How do you get a small helical protein to hold on to a surface where oily and charged groups sit side by side? That is the problem posed by this site on a HEPN domain protein from Cyanobacteriota. Its loops present aromatic rings and backbone, while a neighbouring helix mixes acids with bases, and any polar group a binder covers needs something in return for the water it loses.

Here is the target: MKQQEWNRYLKQAKHTLASARRDCTAEDFDWACFKAHQAGELILKGWLRSTDHFVTGHSIVNLLEQLKPEIEVPPTLQKCARELDKVYIPSRYPDAYIEGAPIDFYDQADAGASIDCVEKILEFIENLANHAR

And here is our starting minibinder, 90 residues long: MSEEERAHSRRLLLAPVEPMVQALIAAIDFLRDKMSEGDYEELKAEAEALLGRVREAIERAEDVEELRRKKEELEAEVVSIFARWERAHQ

Structure prediction before any mutation:
């Protein structure tokens, strides 16, 4: 694995996750959810790129699926990926809102669940990185 | 808080799936030229059928637990279509 590339992605992912936690505390739940999703992308893309995989797109579900030929992914992480993708969809396509704004669709439970999901993904991927050394 | 306010709050909590599907339909249309005609037609038809089912579920909502379960099912379908759309336009 390309350790320096992984370290860069990991550093940015942890920074982004910390920012999501601050947004959640500030009750900026839409931003917390979005940043949690971005942290998940960085973790998974960082691992995949560092192990010489081509990666594109924003779907955590798809990124997690790219691990599967060689890595067994627990059902709990698959549920986490769905949670993160769920909150991402409204944050990126506001033109579909006829009534309300993105901030009207997020609450503390959404933000908390998204952050917890990223923490689980981070723990799983960090364990893979440690064993690959 | 009145029962009407509580009922309204429950509906508002469970109704956000409709704009998710509308956003997904808009995204599918926006990137139509980035996928095959067959993929576009399939994803569009599935998303529009899902929108119909979401609207029906909202109209038929009777209790909080039934609505919560149905919401989770419909949200999983939204994410499934989103993930397939992401692959189709890459």
């Amino acid at each position: 694995m390309k350790q320096q590339e992984w370290n860069r992605y990991l550093k940015q992912a942890k920074h982004t996750l910390a920012s999501a936690r601050r947004d959640c505390t500030a009750e900026d739940f839409d931003w917390a959810c979005f940043k949690a999703h971005q942290a998940g992308e960085l973790i998974l893309k960082g691992w995949l790129r560092s192990t010489d995989h081509f990666v594109t797109g924003h779907s955590i579900v798809n990124l997690l699926e790219q691990l599967k030929p060689e890595i067994e992914v627990p059902p709990t992480l698959q549920k986490c990926a769905r949670e993160l993708d769920k909150v991402y969809i409204p944050s990126r396509y506001p033109d579909a809102y006829i009534e309300g704004a993105p901030i009207d669709f997020y609450d503390q439970a959404d933000a908390g669940a998204s952050i917890d999901c990223v923490e689980k993904i981070l723990e799983f991927i960090e364990n893979l990185a440690n064993h690959a050394r | 808080m009145s029962e009407e306010e509580r009922a309204h709050s429950r509906r508002l909590l469970l109704a956000p799936v409709e704009p998710m599907v509308q956003a997904l339909i808009a995204a599918i249309d926006f990137l139509r030229d980035k996928m095959s005609e067959g993929d576009y037609e399939e994803l569009k038809a599935e998303a529009e059928a899902l929108l119909g089912r979401v609207r029906e579920a909202i109209e038929r909502a009777e209790d909080v637990e039934e609505l919560r379960r149905k919401k989770e099912e419909l949200e999983a379908e939204v994410v499934s279509i989103f993930a397939r759309w992401e692959r189709a336009h890459q």

Every structure and outcome I describe is computed, and none is measured. Mutations are always in the binder, and three-letter names mean target residues unless I say otherwise. The binder meets the target with its first and third helices. We compare each variant with the working design, the best one so far.

We begin with proline 16 to alanine, phenylalanine 82 to glycine, alanine 83 to serine and glutamine 90 to asparagine. The proline grazes Phe105, the phenylalanine lies against Ser59, Asp85, Tyr88 and Ile89, the alanine meets Val61 and Asn62, and the glutamine hydrogen bonds to Thr56. The predicted binding outcome is a large loss. No reliable pose emerges. Glycine removes a well-seated ring and can loosen a helix, which makes it a suspect.

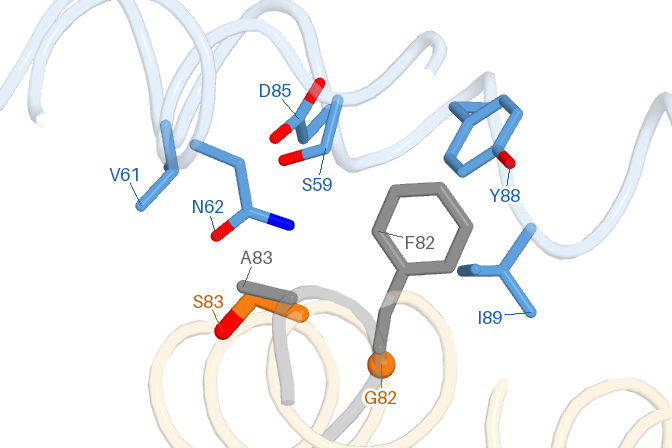
Alanine 83 to serine and phenylalanine 82 to glycine near Val61, Asp85 and Tyr88, with old side chains gray, new ones orange and target residues blue. The close-ups each come from a single predicted structure, whose polar contacts are dashed; some don't hold up in repeat predictions, and the text doesn't count them.

Now take glutamate 37 to aspartate and glutamate 86 to lysine. The former, on the second helix, has no lasting contact; the latter rests against His58 and Ser59 and hydrogen bonds to the His58 backbone. Following these mutations, the modelled complex is far less stable, with no settled arrangement. Reversing the charge at the interface is the likelier cause.

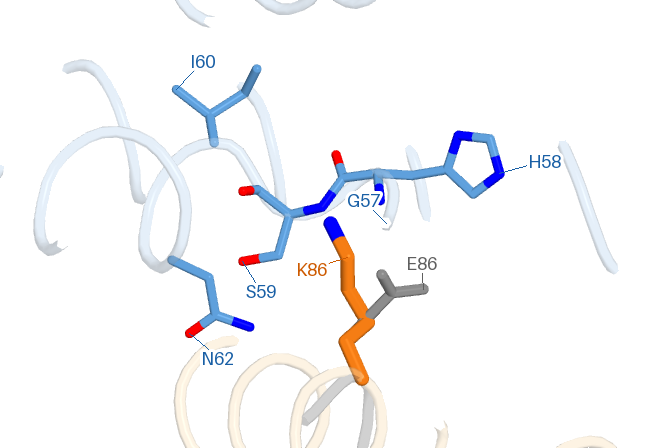
Glutamate 86 to lysine beside His58 and Ser59, overlaid on the earlier pose.

Next come proline 16 to valine, glutamate 75 to arginine, glutamate 86 to glutamine and arginine 87 to proline. The originals respectively graze Phe105, form a salt bridge with Lys86, and hydrogen bond to His58 and Asn62. All told, this variant is predicted to bind far more weakly. Its placement is uncertain, but arginine facing lysine and proline inside a helix are both plausible costs.

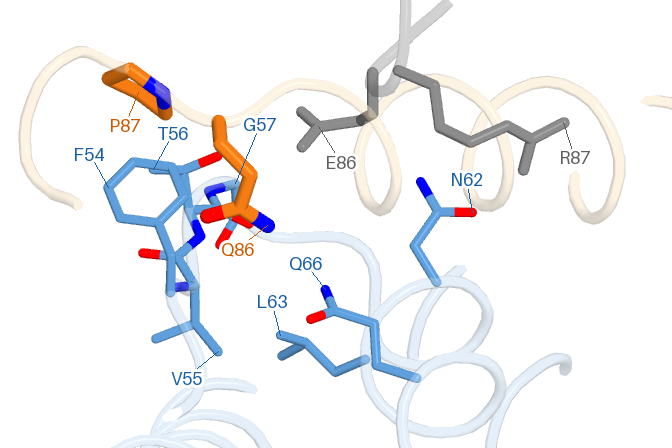
Glutamate 86 to glutamine and arginine 87 to proline near Gly57 and Asn62, overlaid on the earlier pose.

Consider alanine 26 to glutamine and valine 78 to glutamine, where the old side chains only brush Ala96 and Ile89. Against the working design, the computed outcome is a loss. Position 26 now rests on Ala96 and position 78 hydrogen bonds to the Lys86 backbone, but the binder's Ala27 leaves Tyr93. Perhaps the new contacts cannot repay the cost of taking amides out of water.

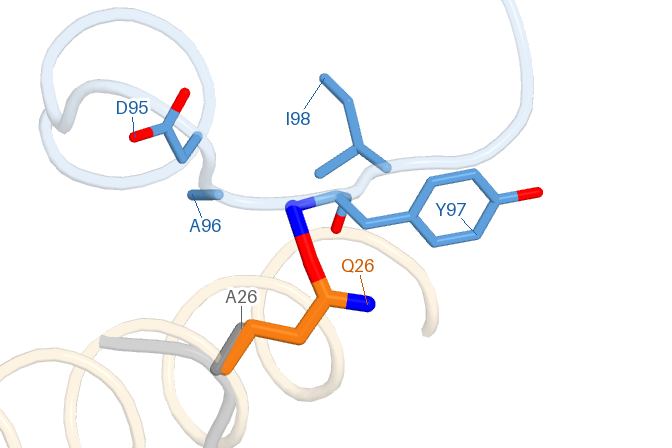
Alanine 26 to glutamine beside Ala96 and Ile98.

What about valine 79 to alanine with glutamate 86 to aspartate? The valine sits among Arg82, Asp85 and Lys86, and the glutamate reaches His58. After these mutations, the predicted complex is much less stable and has no dependable pose. Shorter side chains may leave a gap and put the acid out of reach.

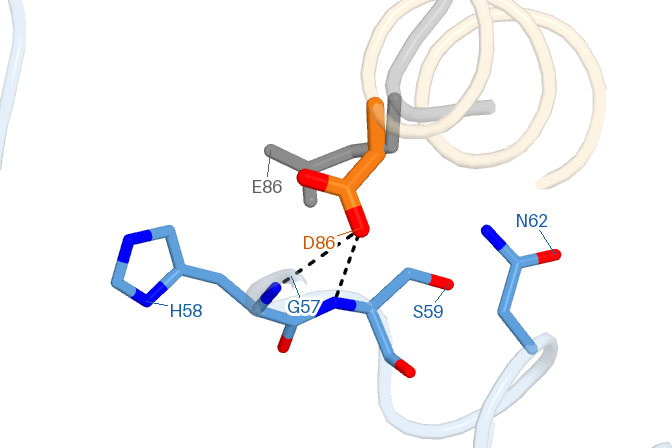
Glutamate 86 to aspartate beside His58 and Ser59.

On the first helix we have glutamine 22 to asparagine and alanine 27 to valine. The glutamine skims Ala96 and Ile98, and the alanine touches Tyr93. Overall, the variant is expected to bind more weakly. Both positions keep their partners, while the binder's Trp85 loses Tyr93 and its Glu86 gains Gly57. The bulkier valine may be disturbing the fit around Tyr93.

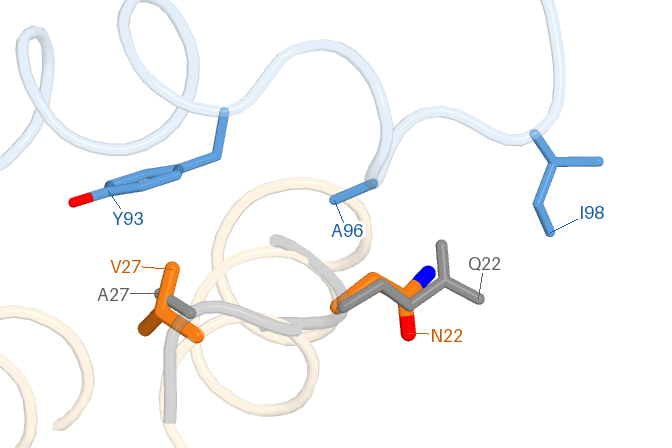
Glutamine 22 to asparagine and alanine 27 to valine, with Tyr93, Ala96 and Ile98.

Another variant combines alanine 83 to histidine, tryptophan 85 to leucine, arginine 87 to histidine and glutamine 90 to threonine. The old residues contact Val61, Tyr93, Asn62 and Thr56, in that order. The predicted result for binding is a loss. The binder shifts, and its His83 hydrogen bonds to Ser59 and Asp85, but positions 87 and 90 disengage, the leucine hardly reaches Tyr93, and position 86 lets go of His58. Those losses probably outweigh the new contacts.

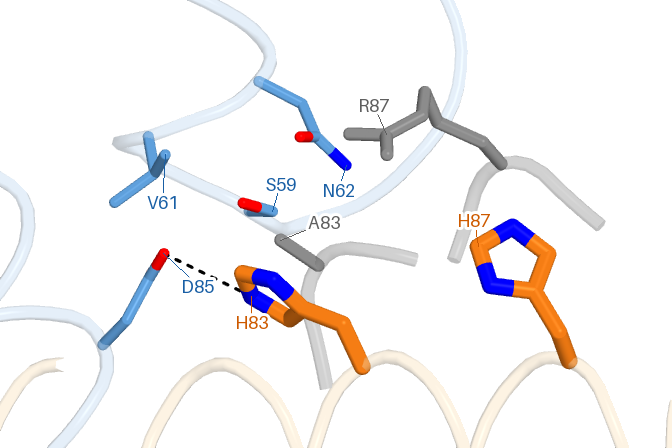
Alanine 83 to histidine and arginine 87 to histidine among Ser59, Val61, Asn62 and Asp85.

Try proline 16 to leucine, at the edge of Phe105, with alanine 83 to proline, where alanine touches Val61 and its backbone bonds to Asn62. With these mutations, the modelled complex is far less stable. No clear pose survives, possibly because proline distorts the third helix.

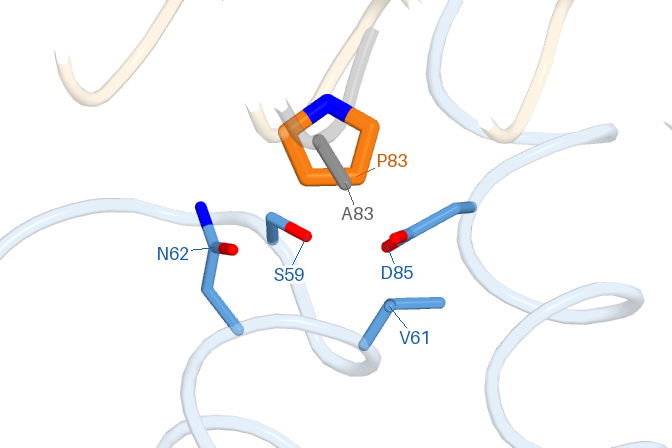
Alanine 83 to proline near Val61 and Asn62.

Then come proline 16 to alanine, proline 19 to histidine, methionine 20 to glutamine and phenylalanine 82 to leucine. The prolines lie by Phe105, the methionine on Lys86, and the phenylalanine against Tyr88 and its neighbours. Altogether, predicted binding is far weaker. Without a trustworthy pose, I can only suggest that both helices lose nonpolar packing.

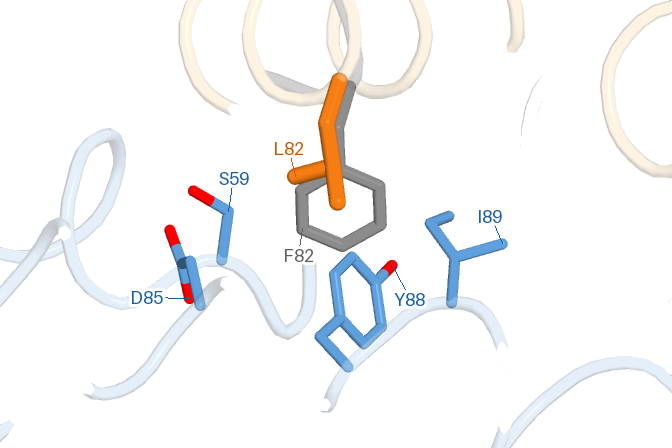
Phenylalanine 82 to leucine among Ser59, Asp85, Tyr88 and Ile89.

Now look at serine 80 to aspartate and alanine 83 to valine. The serine has no regular partner, and the alanine meets Val61 and Asn62. The predicted binding outcome is a gain. The aspartate forms a salt bridge with Arg82, which also bonds to the backbone of the binder's Ala76, and the valine keeps alanine's contacts. Charge pairing and fuller packing may both help, and both mutations enter the working design.

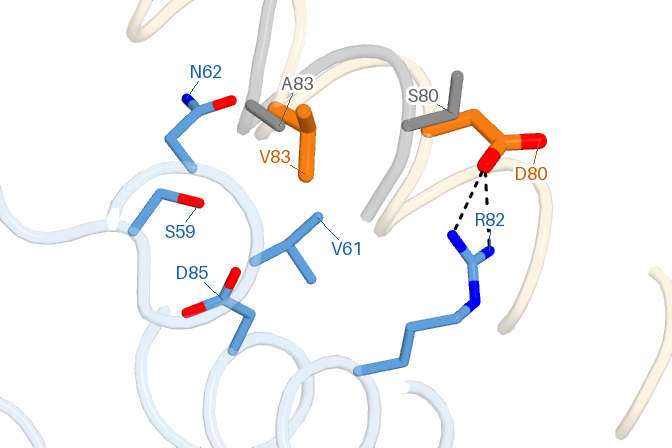
Serine 80 to aspartate and alanine 83 to valine, with Val61, Asn62 and Arg82.

From there we take alanine 15 to valine, alanine 23 to glycine, alanine 76 to threonine and glutamate 86 to tyrosine. The alanines respectively brush Phe105, touch Tyr93 and bond through backbone to Arg82; the glutamate bonds to the backbone of His58 and Ser59. Following these mutations, the computed complex is much less stable, and its geometry is unresolved. A bulky ring is probably a poor substitute for that acid.

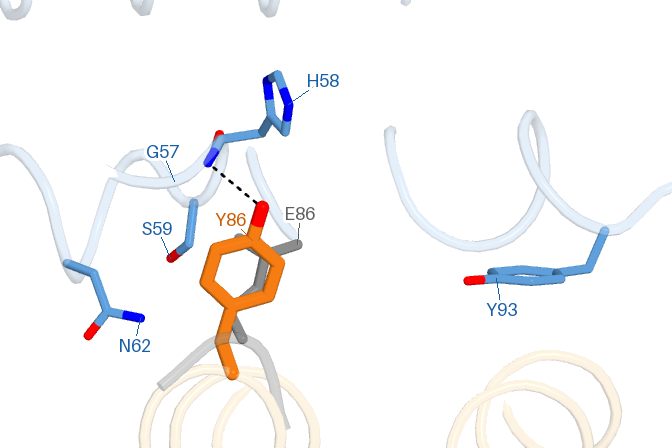
Glutamate 86 to tyrosine near His58, Ser59 and Tyr93.

Next is alanine 26 to leucine with valine 79 to tyrosine. Here the alanine has no consistent contact, while the valine nestles against Arg82 and Lys86. All told, the variant is predicted to bind far more weakly. It finds no convincing pose, and tyrosine may simply be too large for valine's space.

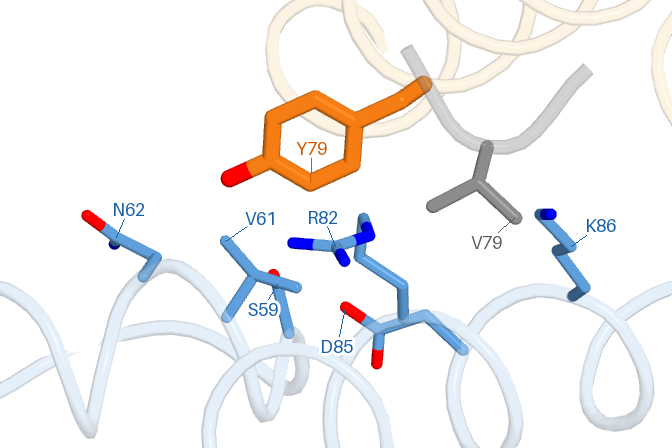
Valine 79 to tyrosine beside Arg82, Asp85 and Lys86.

Suppose we change glutamate 86 to methionine and arginine 87 to lysine. The glutamate hydrogen bonds to His58 and Ser59, and the arginine to Asn62. The modelled outcome for binding is a large loss. The replacements touch those same residues without the hydrogen bonds, and the binder's Gln90 loses its packing against Thr56. This suggests that filling the space here is not enough.

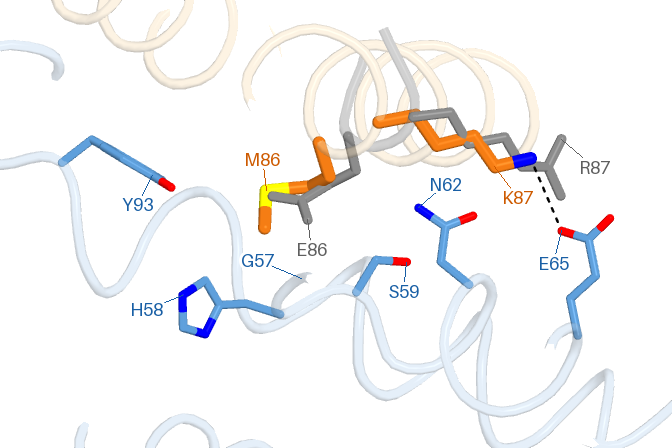
Glutamate 86 to methionine and arginine 87 to lysine, with His58, Ser59 and Asn62.

We turn to proline 19 to tyrosine and valine 78 to leucine. The proline rests on Ile98 and Phe105, and the valine scarcely reaches Ile89. After these mutations, the predicted complex is more stable. The tyrosine spreads across Pro90, Tyr97, Pro102 and Phe105, the leucine settles on Ile89, and the binder's Phe30 picks up Tyr93. Covering more nonpolar surface is the likely benefit, though I cannot divide the credit. Both are carried forward.

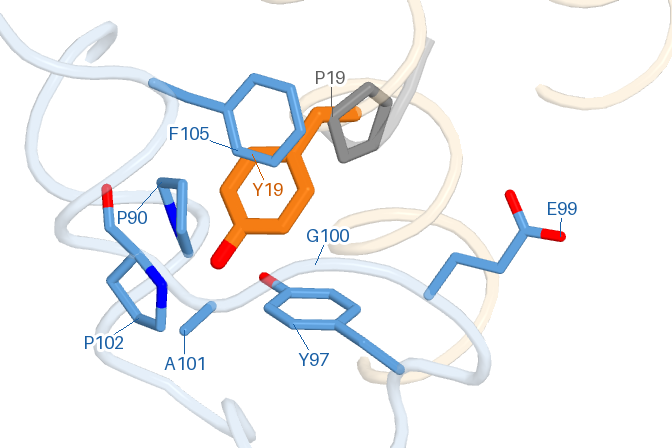
Proline 19 to tyrosine among Pro90, Tyr97, Pro102 and Phe105.

Now pair proline 16 to leucine with glutamate 86 to valine. The proline lies on Phe105, and the glutamate still bonds to His58. Overall, this variant is expected to bind much more weakly, with no well-defined pose. Valine's side chain cannot accept a hydrogen bond, which may be the trouble.

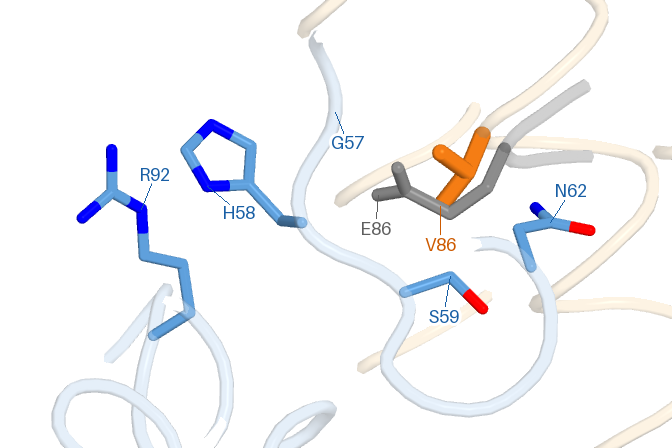
Glutamate 86 to valine near His58 and Ser59.

Take alanine 27 to proline and aspartate 80 to proline. The alanine lightly touches Arg92 and Tyr93, and the aspartate pairs with Arg82. Relative to the working design, the predicted outcome is a large loss. Neither proline holds a contact, the binder moves, and its Tyr19 slides from Pro90 and Phe105 onto Asp95 and Ala96. Distorted helices and the missing salt bridge could both contribute.

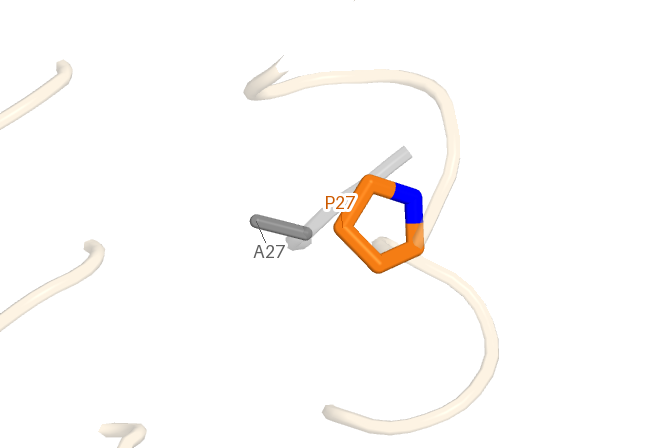
Alanine 27 to proline, with the old binder overlaid on the new pose and no target residue near enough to draw.

Here are alanine 23 to serine, where alanine touches Pro90, and valine 83 to glutamate, where valine meets Val61 and Asn62. Following this pair, the modelled complex is far less stable. Those contacts persist, and the glutamate even pairs with Arg82, but it also lies close to Asp85. Repulsion there, or the cost of burying polar groups, may outweigh the salt bridge.

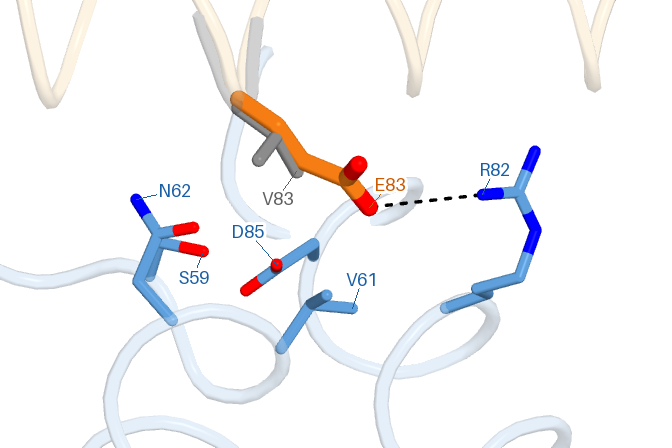
Valine 83 to glutamate among Val61, Arg82 and Asp85.

Consider methionine 20 to arginine, glutamate 75 to glutamine, alanine 76 to glutamate and leucine 78 to tyrosine. The methionine touches Lys86 and Pro90, the glutamate pairs with Lys86, the alanine's backbone bonds to Arg82, and the leucine rests on Ile89. All told, the variant is predicted to bind more strongly, and it becomes the working design.

The arginine lies along Val87, Ile89 and Tyr106, hydrogen bonds to the Phe105 backbone and forms a salt bridge with Asp110. The tyrosine meets Lys86 and bonds to the Tyr88 backbone. The new glutamate pairs with Arg82 despite nearby Glu83, while the glutamine touches Lys86 without the old salt bridge. Side chains that both pack and find polar partners probably suit this mixed surface, though no single mutation is isolated.

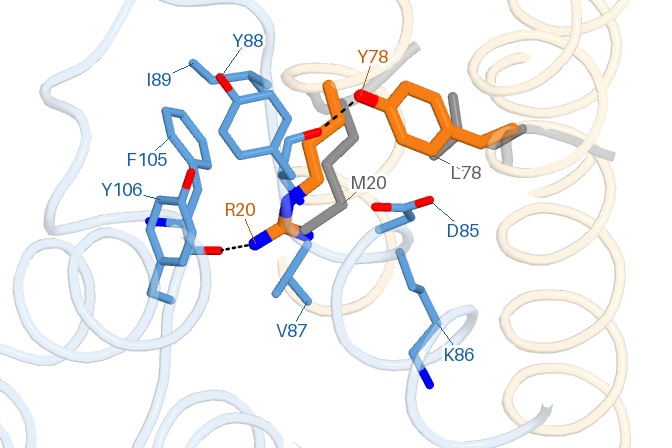
Methionine 20 to arginine and leucine 78 to tyrosine, with Lys86, Tyr88, Ile89, Phe105 and Tyr106.

Now take glutamate 76 to aspartate and phenylalanine 82 to tyrosine. The glutamate pairs with Arg82 near Glu83, and the ring sits against Ser59, Asp85 and Tyr88. The predicted binding outcome is a wash. The salt bridge and ring packing remain, which may explain why, and the acid no longer crowds Glu83. Neither mutation is kept.

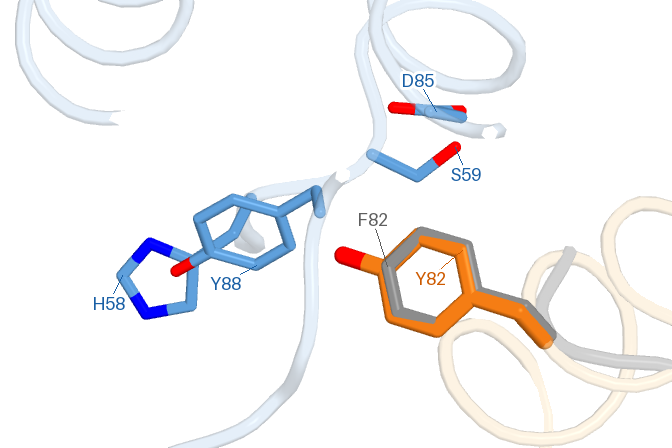
Phenylalanine 82 to tyrosine among His58, Ser59, Asp85 and Tyr88.

The best design overall therefore has Tyr19, Arg20, Gln75, Glu76, Tyr78, Asp80 and Val83 as its new binder residues. It is predicted to bind far better than the start, with a confidently modelled interface.

Here is its sequence: MSEEERAHSRRLLLAPVEYRVQALIAAIDFLRDKMSEGDYEELKAEAEALLGRVREAIERAEDVEELRRKKEELQEEYVDIFVRWERAHQ

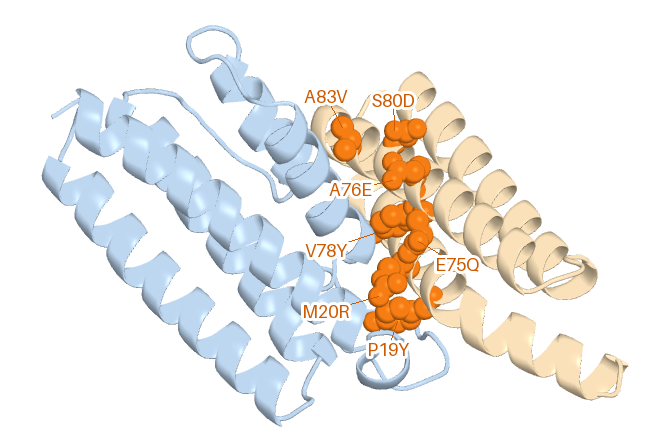
The whole final complex, with the target pale blue, the binder pale orange and side chains that differ from the start as orange spheres.

So what does this target want? Bearing in mind that the mutations always come in groups, the predictions favor a first helix with an aromatic ring at 19, against Ile89, Ile98 and Phe105, and an arginine at 20 reaching Asp110. Alanines at 23, 26 and 27 appear to suit the close approach to the target's loop.

On the binder's third helix, they favor acids at 76 and 80 facing Arg82, leucine or tyrosine at 78, compact valines at 79 and 83, and phenylalanine or tyrosine at 82. They also favor keeping the binder's Arg87 bonded to Asn62 and, especially, its Glu86 bonded to the backbone around His58, since every variant replacing that glutamate shows a large predicted loss. They argue against new prolines in the contacting helices, losing the ring at 82, a bulky ring at 79, and an acid at 83 beside the target's Asp85.